The target is an anti-sigma factor antagonist from Pseudonocardiaceae.

Target sequence: MAEPMGQPSPILDINVTRTGDVLAVAVTGELDIDTVPEVRAAISSGLSDPTSALVLDLSEIGFFSSAGLSLLLETRGRVGTLAIVATQRAVLRPIQLTSIAPLLNVFGSVDGALASIPSVQGAGQPK

Starting antibody Fv, numbered sequentially along each chain: VH: QVQLVQSGAEVKKPGASVKVSCKAFGYTPTNNYIHWVRQAPGQGLEWVGWINPNSGNTNYAQKFQGRVTMTRDTSISTAYMELSRLRSDDTAVYYCARENGNIGAFDIWGQGTMVTVSS VL: DIQMTQSPSSVSASVGDRVTIACRASESILKLLNWYQQRPGKAPQLLIYAASNLQSGVPSRFSGSGSGTDFTLTINSLQPEDFATYYCQQIFNDKSTFGGGTKLEIK

This is the structural model for those sequences.
């Protein structure tokens, strides 16, 4: 189980959950040209069921490239409501500096993101 | 008005450590990241890393991982960079710089601290 | 990591000339590129941020352009005080990197 000191963390880990018509995708690791395709595939697979909103949790992303930013904009066009959770500088800074923050719904927590979804009535979000 | 003032020049032997200070005047250091950039004589600029003075979180260039430690003391508005196991190719001017979070650029630079590593 | 390639490494030009310096990123950084001037013996100074925006106090003879991977710094009507080294910097990812520098010598 324990890795030797200095071993790299996994590059990508994806956890997909669903509560009603709200899809939640949590991504850990790095979001770049090499990893974006796997995340896109996970989102596409989840969207095969009726989905009114997607919560994309990027709070554990430590590296974020322009490919990651493109994924966010692409995904925004694929769902009725996209809520993005981002807390780390690696994700927040490119969004703010490129002036696309108004195009994206960015939140500091999953709870905040869920509260923003218009049709949430116990859809995986405590009160 | 806004200034970064660095500690004075250092002469060190190989294997030693050096700790350079960077004191901020005229703004709240918890608002903006402090970066460290070095420049060997006659060479280009090399990014070393950053510290968030509010949280103390850091990020280092891979080349320096394991040898550099960045810290801060918010009570005196000062950031520090410590480089250990010095070798002659660490001889450089070490700059601190403020990242202006609104534009993403280093708009205020310290005067630089010459660190000379010689046997 | 995003690598920044700067060219040329040096250039000699006369006062009044137009000089163009190139910077290329190993992957798209959109417009998140800065330019710095460093005069001999001095700390670097910000010239341009976000590819094309002049920092306050920078003469209008300086201009920047580009997006994606290819960027240029242009100095129109070169002046004697423009003798310096110029660096580009990507700020897209969290581990910023600089180009190798371009030394501008005035003949």
């Amino acid at each position: 189980m324990a890795e030797p000191m200095g071993q790299p963390s996994p590059i990508l880990d994806i956890n997909v959950t669903r509560t009603g018509d709200v899809l939640a995708v949590a991504v850990t690791g790095e979001l770049d040209i090499d990893t974006v395709p796997e995340v896109r595939a996970a989102i596409s697979s989840g969207l095969s069921d009726p989905t009114s909103a997607l919560v994309l949790d990027l709070s554990e992303i430590g590296f974020f490239s322009s490919a990651g930013l493109s994924l966010l904009l692409e995904t925004r066009g694929r769902v009725g409501t996209l809520a993005i959770v981002a807390t780390q500088r690696a994700v927040l800074r490119p969004i703010q500096l490129t002036s696309i923050a108004p195009l994206l719904n960015v939140f500091g927590s999953v709870d905040g993101a869920l509260a923003s979804i218009p049709s949430v009535q116990g859809a995986g979000q405590p009160k | 008005q806004v200034q970064l003032v660095q500690s004075g020049a250092e002469v060190k032997k190989p294997g030693a450590s050096v700790k350079v200070s960077c004191k901020a005047f005229g703004y709240t250091p918890t608002n903006n990241y402090i970066h460290w950039v070095r420049q060997a004589p006659g060479q280009g600029l090399e990014w070393v890393g950053w510290i968030n003075p509010n949280s103390g979180n850091t990020n280092y260039a891979q080349k320096f991982q394991g040898r550099v430690t960045m810290t801060r003391d918010t009570s005196i508005s000062t950031a520090y960079m410590e480089l250990s196991r010095l070798r002659s190719d660490d001889t450089a001017v070490y700059y601190c710089a403020r990242e202006n979070g609104n534009i993403g650029a280093f708009d205020i630079w310290g005067q630089g601290t010459m660190v000379t590593v010689s046997s | 990591d995003i690598q920044m390639t700067q060219s040329p490494s040096s250039v000699s030009a006369s006062v009044g000339d137009r000089v163009t310096i190139a910077c290329r990123a190993s992957e798209s950084i959109l417009k998140l590129l800065n330019w710095y001037q460093q005069r001999p013996g001095k700390a670097p100074q910000l010239l341009i941020y976000a590819a094309s925006n002049l920092q306050s106090g920078v003469p209008s003879r300086f201009s920047g352009s580009g997006s994606g991977t290819d960027f240029t710094l242009t100095i129109n009507s070169l002046q004697p005080e423009d003798f310096a080294t110029y660096y580009c910097q990507q700020i897209f990812n969290d581990k910023s990197t600089f180009g190798g520098g371009t030394k501008l010598e005035i003949k």

All structures and binding effects described here are predicted by computation, and none has been measured.

## Mutant 1

Changing heavy-chain Trp50 to Asp and Ile103 to Leu is predicted to be deleterious. In the starting sequence, our first working design, Trp50 in CDR-H2 lies against target Arg89, while Ile103 in CDR-H3 grazes target Leu97. The mutant cannot be placed reliably on the target. A short carboxylate may be a poor replacement for a broad ring beside arginine, although either substitution could be responsible.

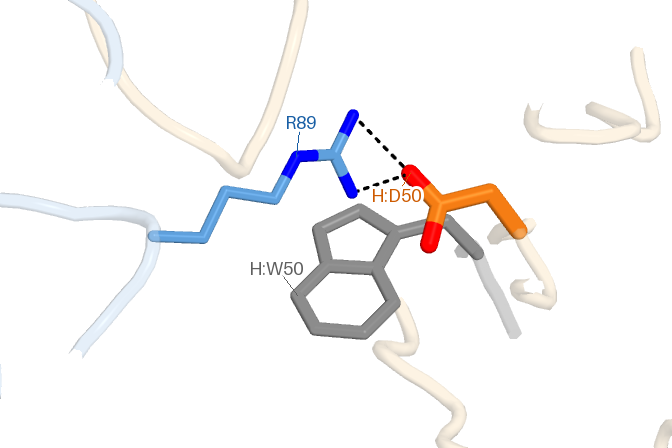
Heavy-chain Trp50 to Asp beside target Arg89, with the old side chain gray, the new one orange and the target blue. Throughout, dashed lines are the polar contacts of just the one model drawn; only those that persist from model to model count as bonds in the text.

## Mutant 2

Heavy-chain Tyr33 to His with light-chain Phe92 to Val is predicted to be deleterious. Tyr33 in CDR-H1 rests on target Arg89, and Phe92 in CDR-L3 covers target Ser65, Ser66, Leu69 and Pro94. Both replacements offer less packing surface, but without a dependable model of the complex, their effects cannot be traced.

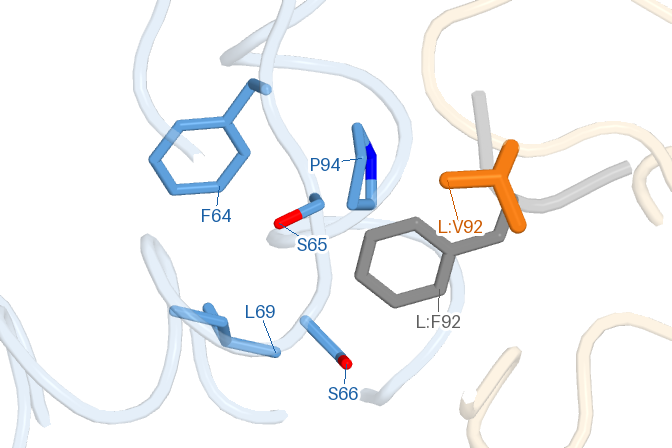
Light-chain Phe92 to Val, overlaid on the working design near target Ser65, Ser66, Leu69 and Pro94.

## Mutant 3

Light-chain Asp94 to Glu is predicted to be strongly deleterious. This CDR-L3 aspartate forms a salt bridge with target Arg89 and sits against both it and Ala90. Glutamate keeps the charge yet yields no convincing binding mode, suggesting that the site cannot accommodate one extra methylene group.

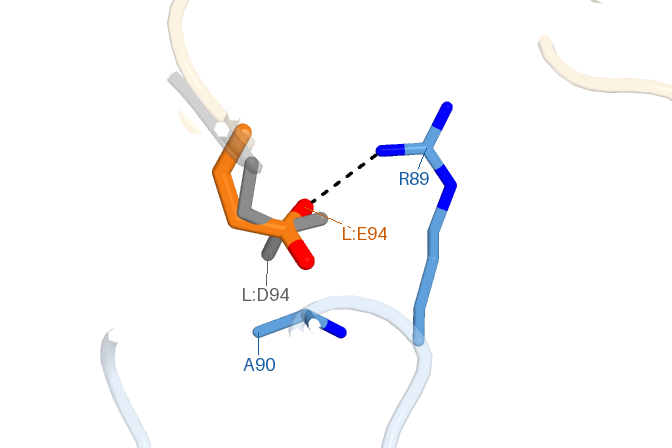
Light-chain Asp94 to Glu beside target Arg89 and Ala90.

## Mutant 4

Changing light-chain Leu32 to Trp has a strongly deleterious predicted effect. Leu32 in CDR-L1 meets target Leu97 and Thr98, a natural setting for an aliphatic side chain. The mutant's placement is uncertain, but the indole is plausibly too bulky.

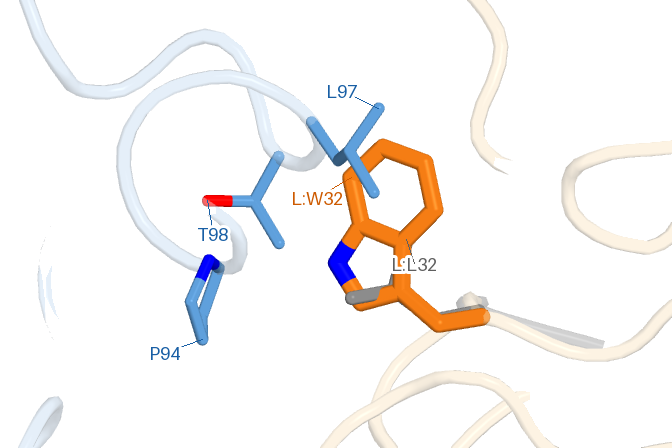
Light-chain Leu32 to Trp, overlaid on the working design near target Pro94, Leu97 and Thr98.

## Mutant 5

Together, heavy-chain Gly104 to Tyr and light-chain Asp94 to Phe are predicted to be strongly deleterious. Gly104 in CDR-H3 makes a backbone hydrogen bond to target Arg93, and Asp94 pairs with target Arg89. No reliable complex emerges. Phenylalanine cannot form the salt bridge, and tyrosine may crowd the loop.

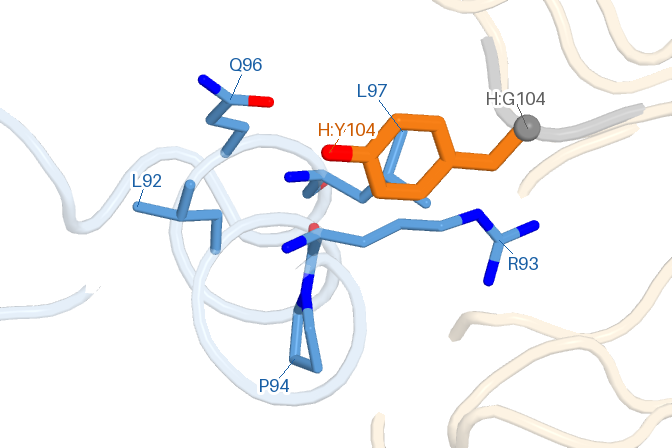
Heavy-chain Gly104 to Tyr, overlaid on the working design near target Arg93, Gln96 and Leu97.

## Mutant 6

Light-chain Ile91 to Tyr with Asn93 to Ile is predicted to be strongly deleterious. In CDR-L3, Ile91 has a backbone hydrogen bond to target Arg93, and Asn93 lies against target Phe63. The new shapes may disturb this loop, though the model is too uncertain to show how.

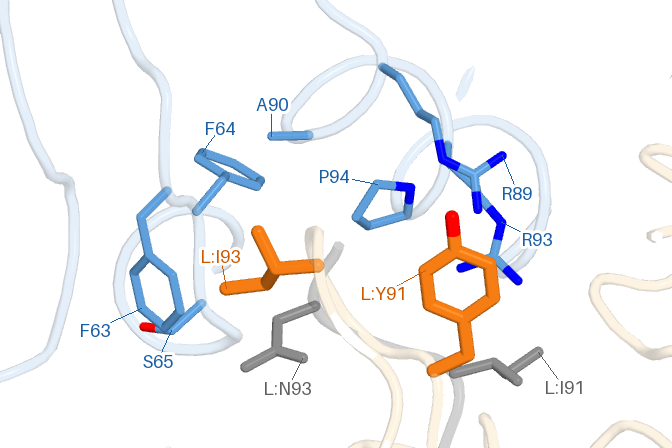
Light-chain Ile91 to Tyr and Asn93 to Ile, overlaid on the working design near target Phe63 and Arg93.

## Mutant 7

For heavy-chain Glu99 to Tyr and Gly104 to Tyr, the predicted effect is deleterious. Glu99 in CDR-H3 forms salt bridges with target Arg89 and Arg93, the latter also Gly104's partner. The new contacts are unresolved, so lost charge and added bulk both remain possible causes.

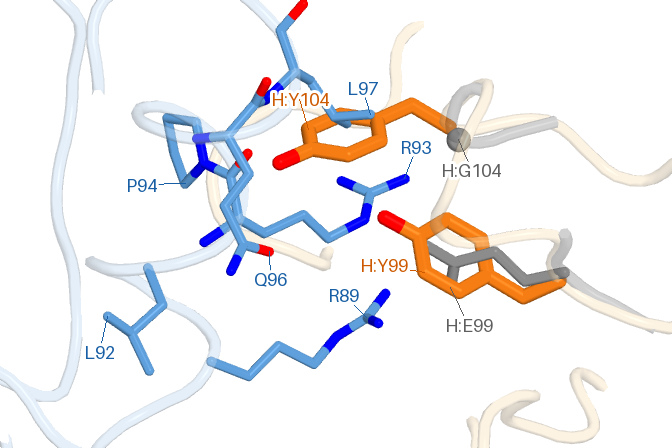
Heavy-chain Glu99 to Tyr and Gly104 to Tyr, overlaid on the working design near target Arg89, Arg93 and Leu97.

## Mutant 8

Light-chain Phe92 to Tyr is predicted to be strongly deleterious. Only a hydroxyl is added to the ring that contacts target Ser65, Ser66, Leu69 and Pro94, yet the antibody no longer has a well-defined position. That hydroxyl may lack either room or a hydrogen-bond partner.

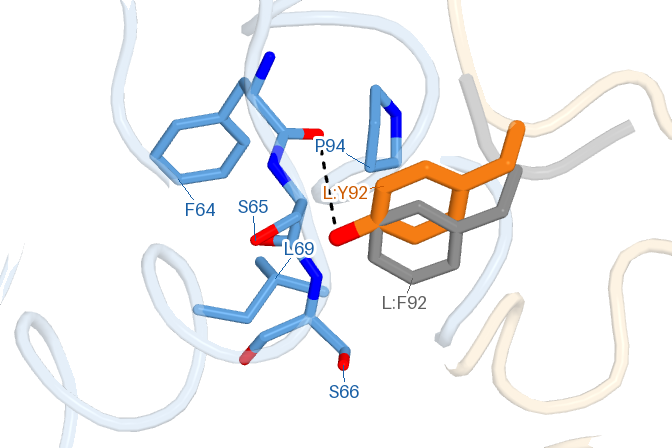
Light-chain Phe92 to Tyr among target Ser65, Ser66, Leu69 and Pro94.

## Mutant 9

On its own, heavy-chain Gly104 to Asn is predicted to be strongly deleterious. No trustworthy structure shows what becomes of the hydrogen bond to target Arg93. The loop probably depends on glycine's small size or its unusual backbone freedom.

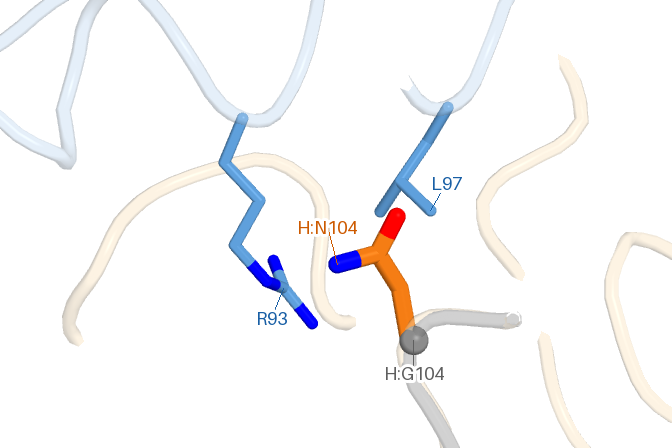
Heavy-chain Gly104 to Asn, overlaid on the working design near target Arg93 and Leu97.

## Mutant 10

Heavy-chain Gly101 to Ala with Gly104 to Pro is predicted to be strongly deleterious. Gly101 in CDR-H3 only brushes target Leu97, while Gly104 bonds to target Arg93. Proline restricts the backbone and removes its amide hydrogen, a plausible cause, but the complex is poorly defined and alanine may contribute.

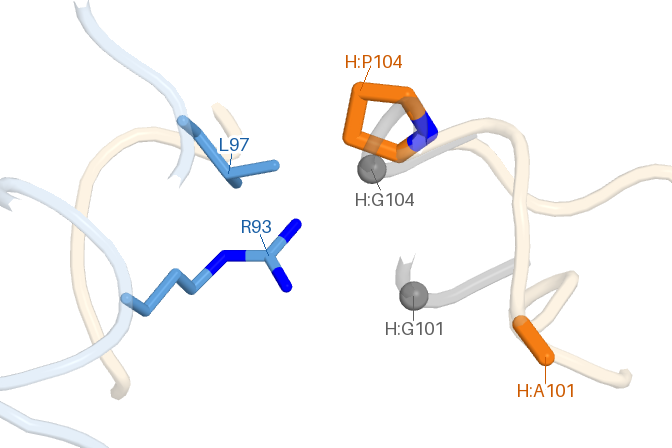
Heavy-chain Gly101 to Ala and Gly104 to Pro beside target Arg93 and Leu97.

## Mutant 11

Heavy-chain Ile103 to Thr with light-chain Phe92 to Leu is predicted to be beneficial. Thr103, like isoleucine, hardly reaches target Leu97. Leu92 keeps contact with target Ser65 and Ser66 but gives up Leu69 and Pro94.

Elsewhere, heavy-chain Asn100 and Gly101 gain backbone hydrogen bonds to target Arg93 as light-chain Ile91 loses its own, and light-chain Leu30 settles against target Ser66. This rearrangement may outweigh the lost packing, though neither substitution can be credited alone. Both enter the working design.

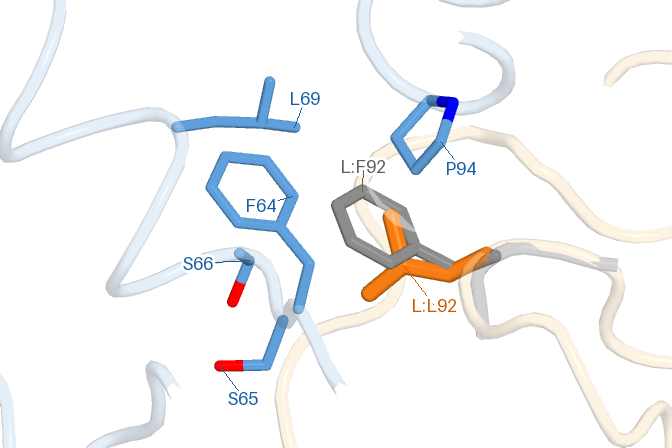
Light-chain Phe92 to Leu among target Ser65, Ser66, Leu69 and Pro94.

## Mutant 12

Changing heavy-chain His35 to Gly and light-chain Leu92 to Pro is predicted to be strongly deleterious. His35 in CDR-H1 lightly touches target Arg89, and Leu92 rests on target Ser65 and Ser66. Glycine could leave a cavity and proline could distort CDR-L3, but there is no reliable structure to test either idea.

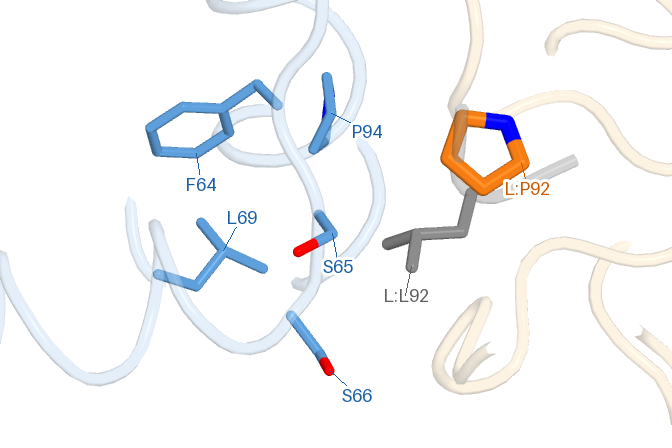
Light-chain Leu92 to Pro near target Ser65, Ser66, Leu69 and Pro94.

## Mutant 13

Heavy-chain Gly101 to Asp is predicted to be beneficial and joins the working design. Gly101 has backbone hydrogen bonds to target Arg93 and Gln96, whereas Asp101 keeps only the first. The contacts therefore do not explain the gain. A negative charge near the target's arginines may help even without a salt bridge.

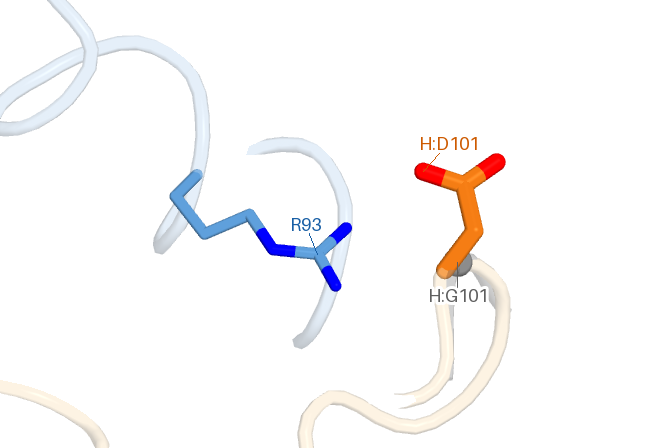
Heavy-chain Gly101 to Asp beside target Arg93.

## Mutant 14

Together, light-chain Leu92 to Phe and Asn93 to Ala are predicted to be beneficial. The restored ring reaches target Leu69 and Pro94 as well as both serines, while Ala93 retains little of asparagine's contact with target Phe63. Recovered hydrophobic packing is a plausible explanation, but alanine's share is unknown. The working design takes both substitutions.

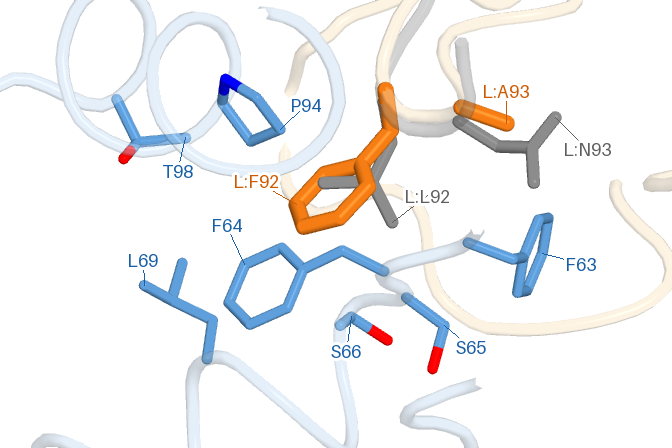
Light-chain Leu92 to Phe and Asn93 to Ala near target Phe63, Ser65, Ser66, Leu69 and Pro94.

## Mutant 15

Heavy-chain Glu99 to Gln with light-chain Glu27 to Thr is predicted to be strongly deleterious. Glu99 pairs with target Arg89 and Arg93, whereas Glu27 in CDR-L1 merely skims target Ser65. Neutralizing Glu99 is the likelier cause, although it is not tested alone and the mutant's binding mode is uncertain.

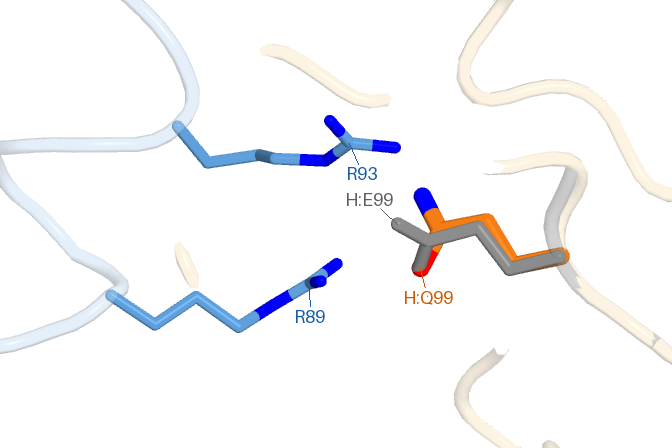
Heavy-chain Glu99 to Gln, overlaid on the working design near target Arg89 and Arg93.

## Mutant 16

Heavy-chain Gly104 to Tyr is predicted to be strongly deleterious. In the working design, Gly104 now only grazes target Arg93 and Leu97, and tyrosine presses against both. Target Arg93 gains backbone hydrogen bonds with light-chain Ile91, Phe92 and Ala93, but loses those with heavy-chain Asn100 and Asp101, along with its salt bridge to heavy-chain Glu99. The ring appears to divert the arginine from better partners, so added packing need not improve a design.

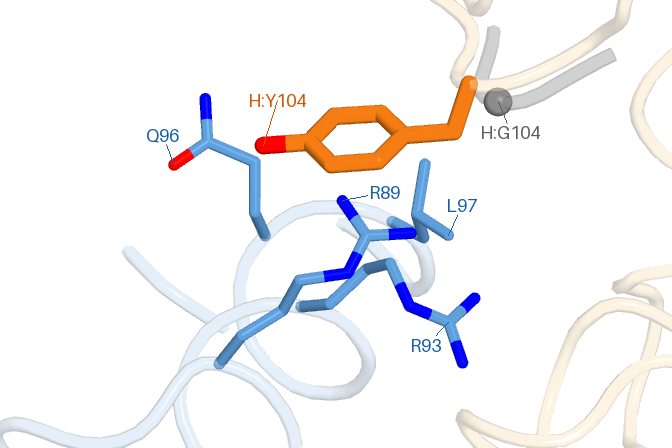
Heavy-chain Gly104 to Tyr among target Arg89, Arg93, Gln96 and Leu97.

## Mutant 17

Heavy-chain Asp101 to Glu is predicted to be neutral, and the working design keeps aspartate. Both residues make a backbone hydrogen bond to target Arg93 and carry the same charge, so the extra length seems to matter little here.

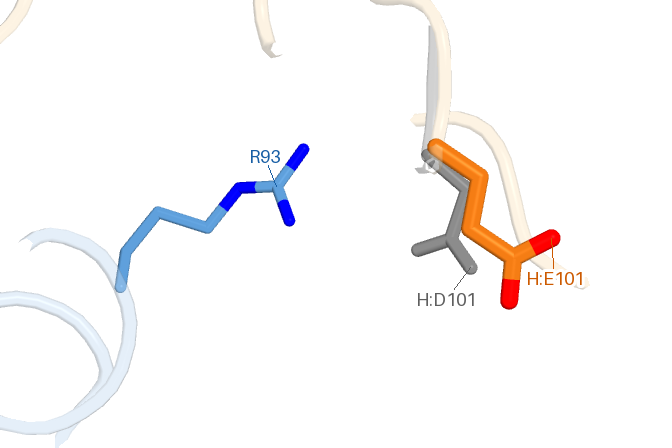
Heavy-chain Asp101 to Glu beside target Arg93.

## The resulting design

The best design overall is: VH: QVQLVQSGAEVKKPGASVKVSCKAFGYTPTNNYIHWVRQAPGQGLEWVGWINPNSGNTNYAQKFQGRVTMTRDTSISTAYMELSRLRSDDTAVYYCARENDNTGAFDIWGQGTMVTVSS VL: DIQMTQSPSSVSASVGDRVTIACRASESILKLLNWYQQRPGKAPQLLIYAASNLQSGVPSRFSGSGSGTDFTLTINSLQPEDFATYYCQQIFADKSTFGGGTKLEIK

It differs from the start by heavy-chain Gly101 to Asp, heavy-chain Ile103 to Thr and light-chain Asn93 to Ala, a combination predicted to be strongly beneficial.

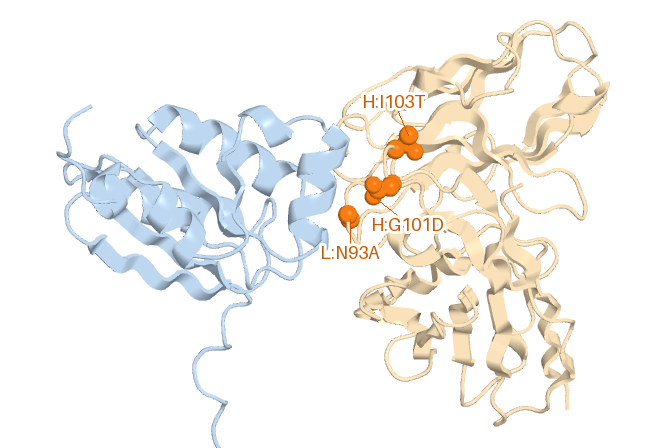
The final complex, with the target pale blue, the antibody pale orange and side chains that differ from the start as orange spheres.

The predictions favor a binder that surrounds target Arg89 and Arg93 with acidic, aromatic and hydrogen-bonding partners. Heavy-chain Glu99 bridges both arginines. Light-chain Asp94 and the rings of heavy-chain Tyr33 and Trp50 hold Arg89, while heavy-chain Asn100 and either acid at 101 make backbone hydrogen bonds to Arg93.

Alongside, they favor closely fitted hydrophobic side chains on the light chain: Phe92 against target Leu69 and Pro94, and Leu32 and Ile91 against target Leu97. Light-chain Ser28 adds a backbone hydrogen bond to target Ser66.

They disfavor replacing heavy-chain Gly104, enlarging light-chain Leu32 to Trp and, on the evidence of paired substitutions, removing the charge of heavy-chain Glu99. Even the conservative light-chain substitutions Asp94 to Glu and Phe92 to Tyr are best avoided, since these positions appear to need an exact fit as well as suitable chemistry.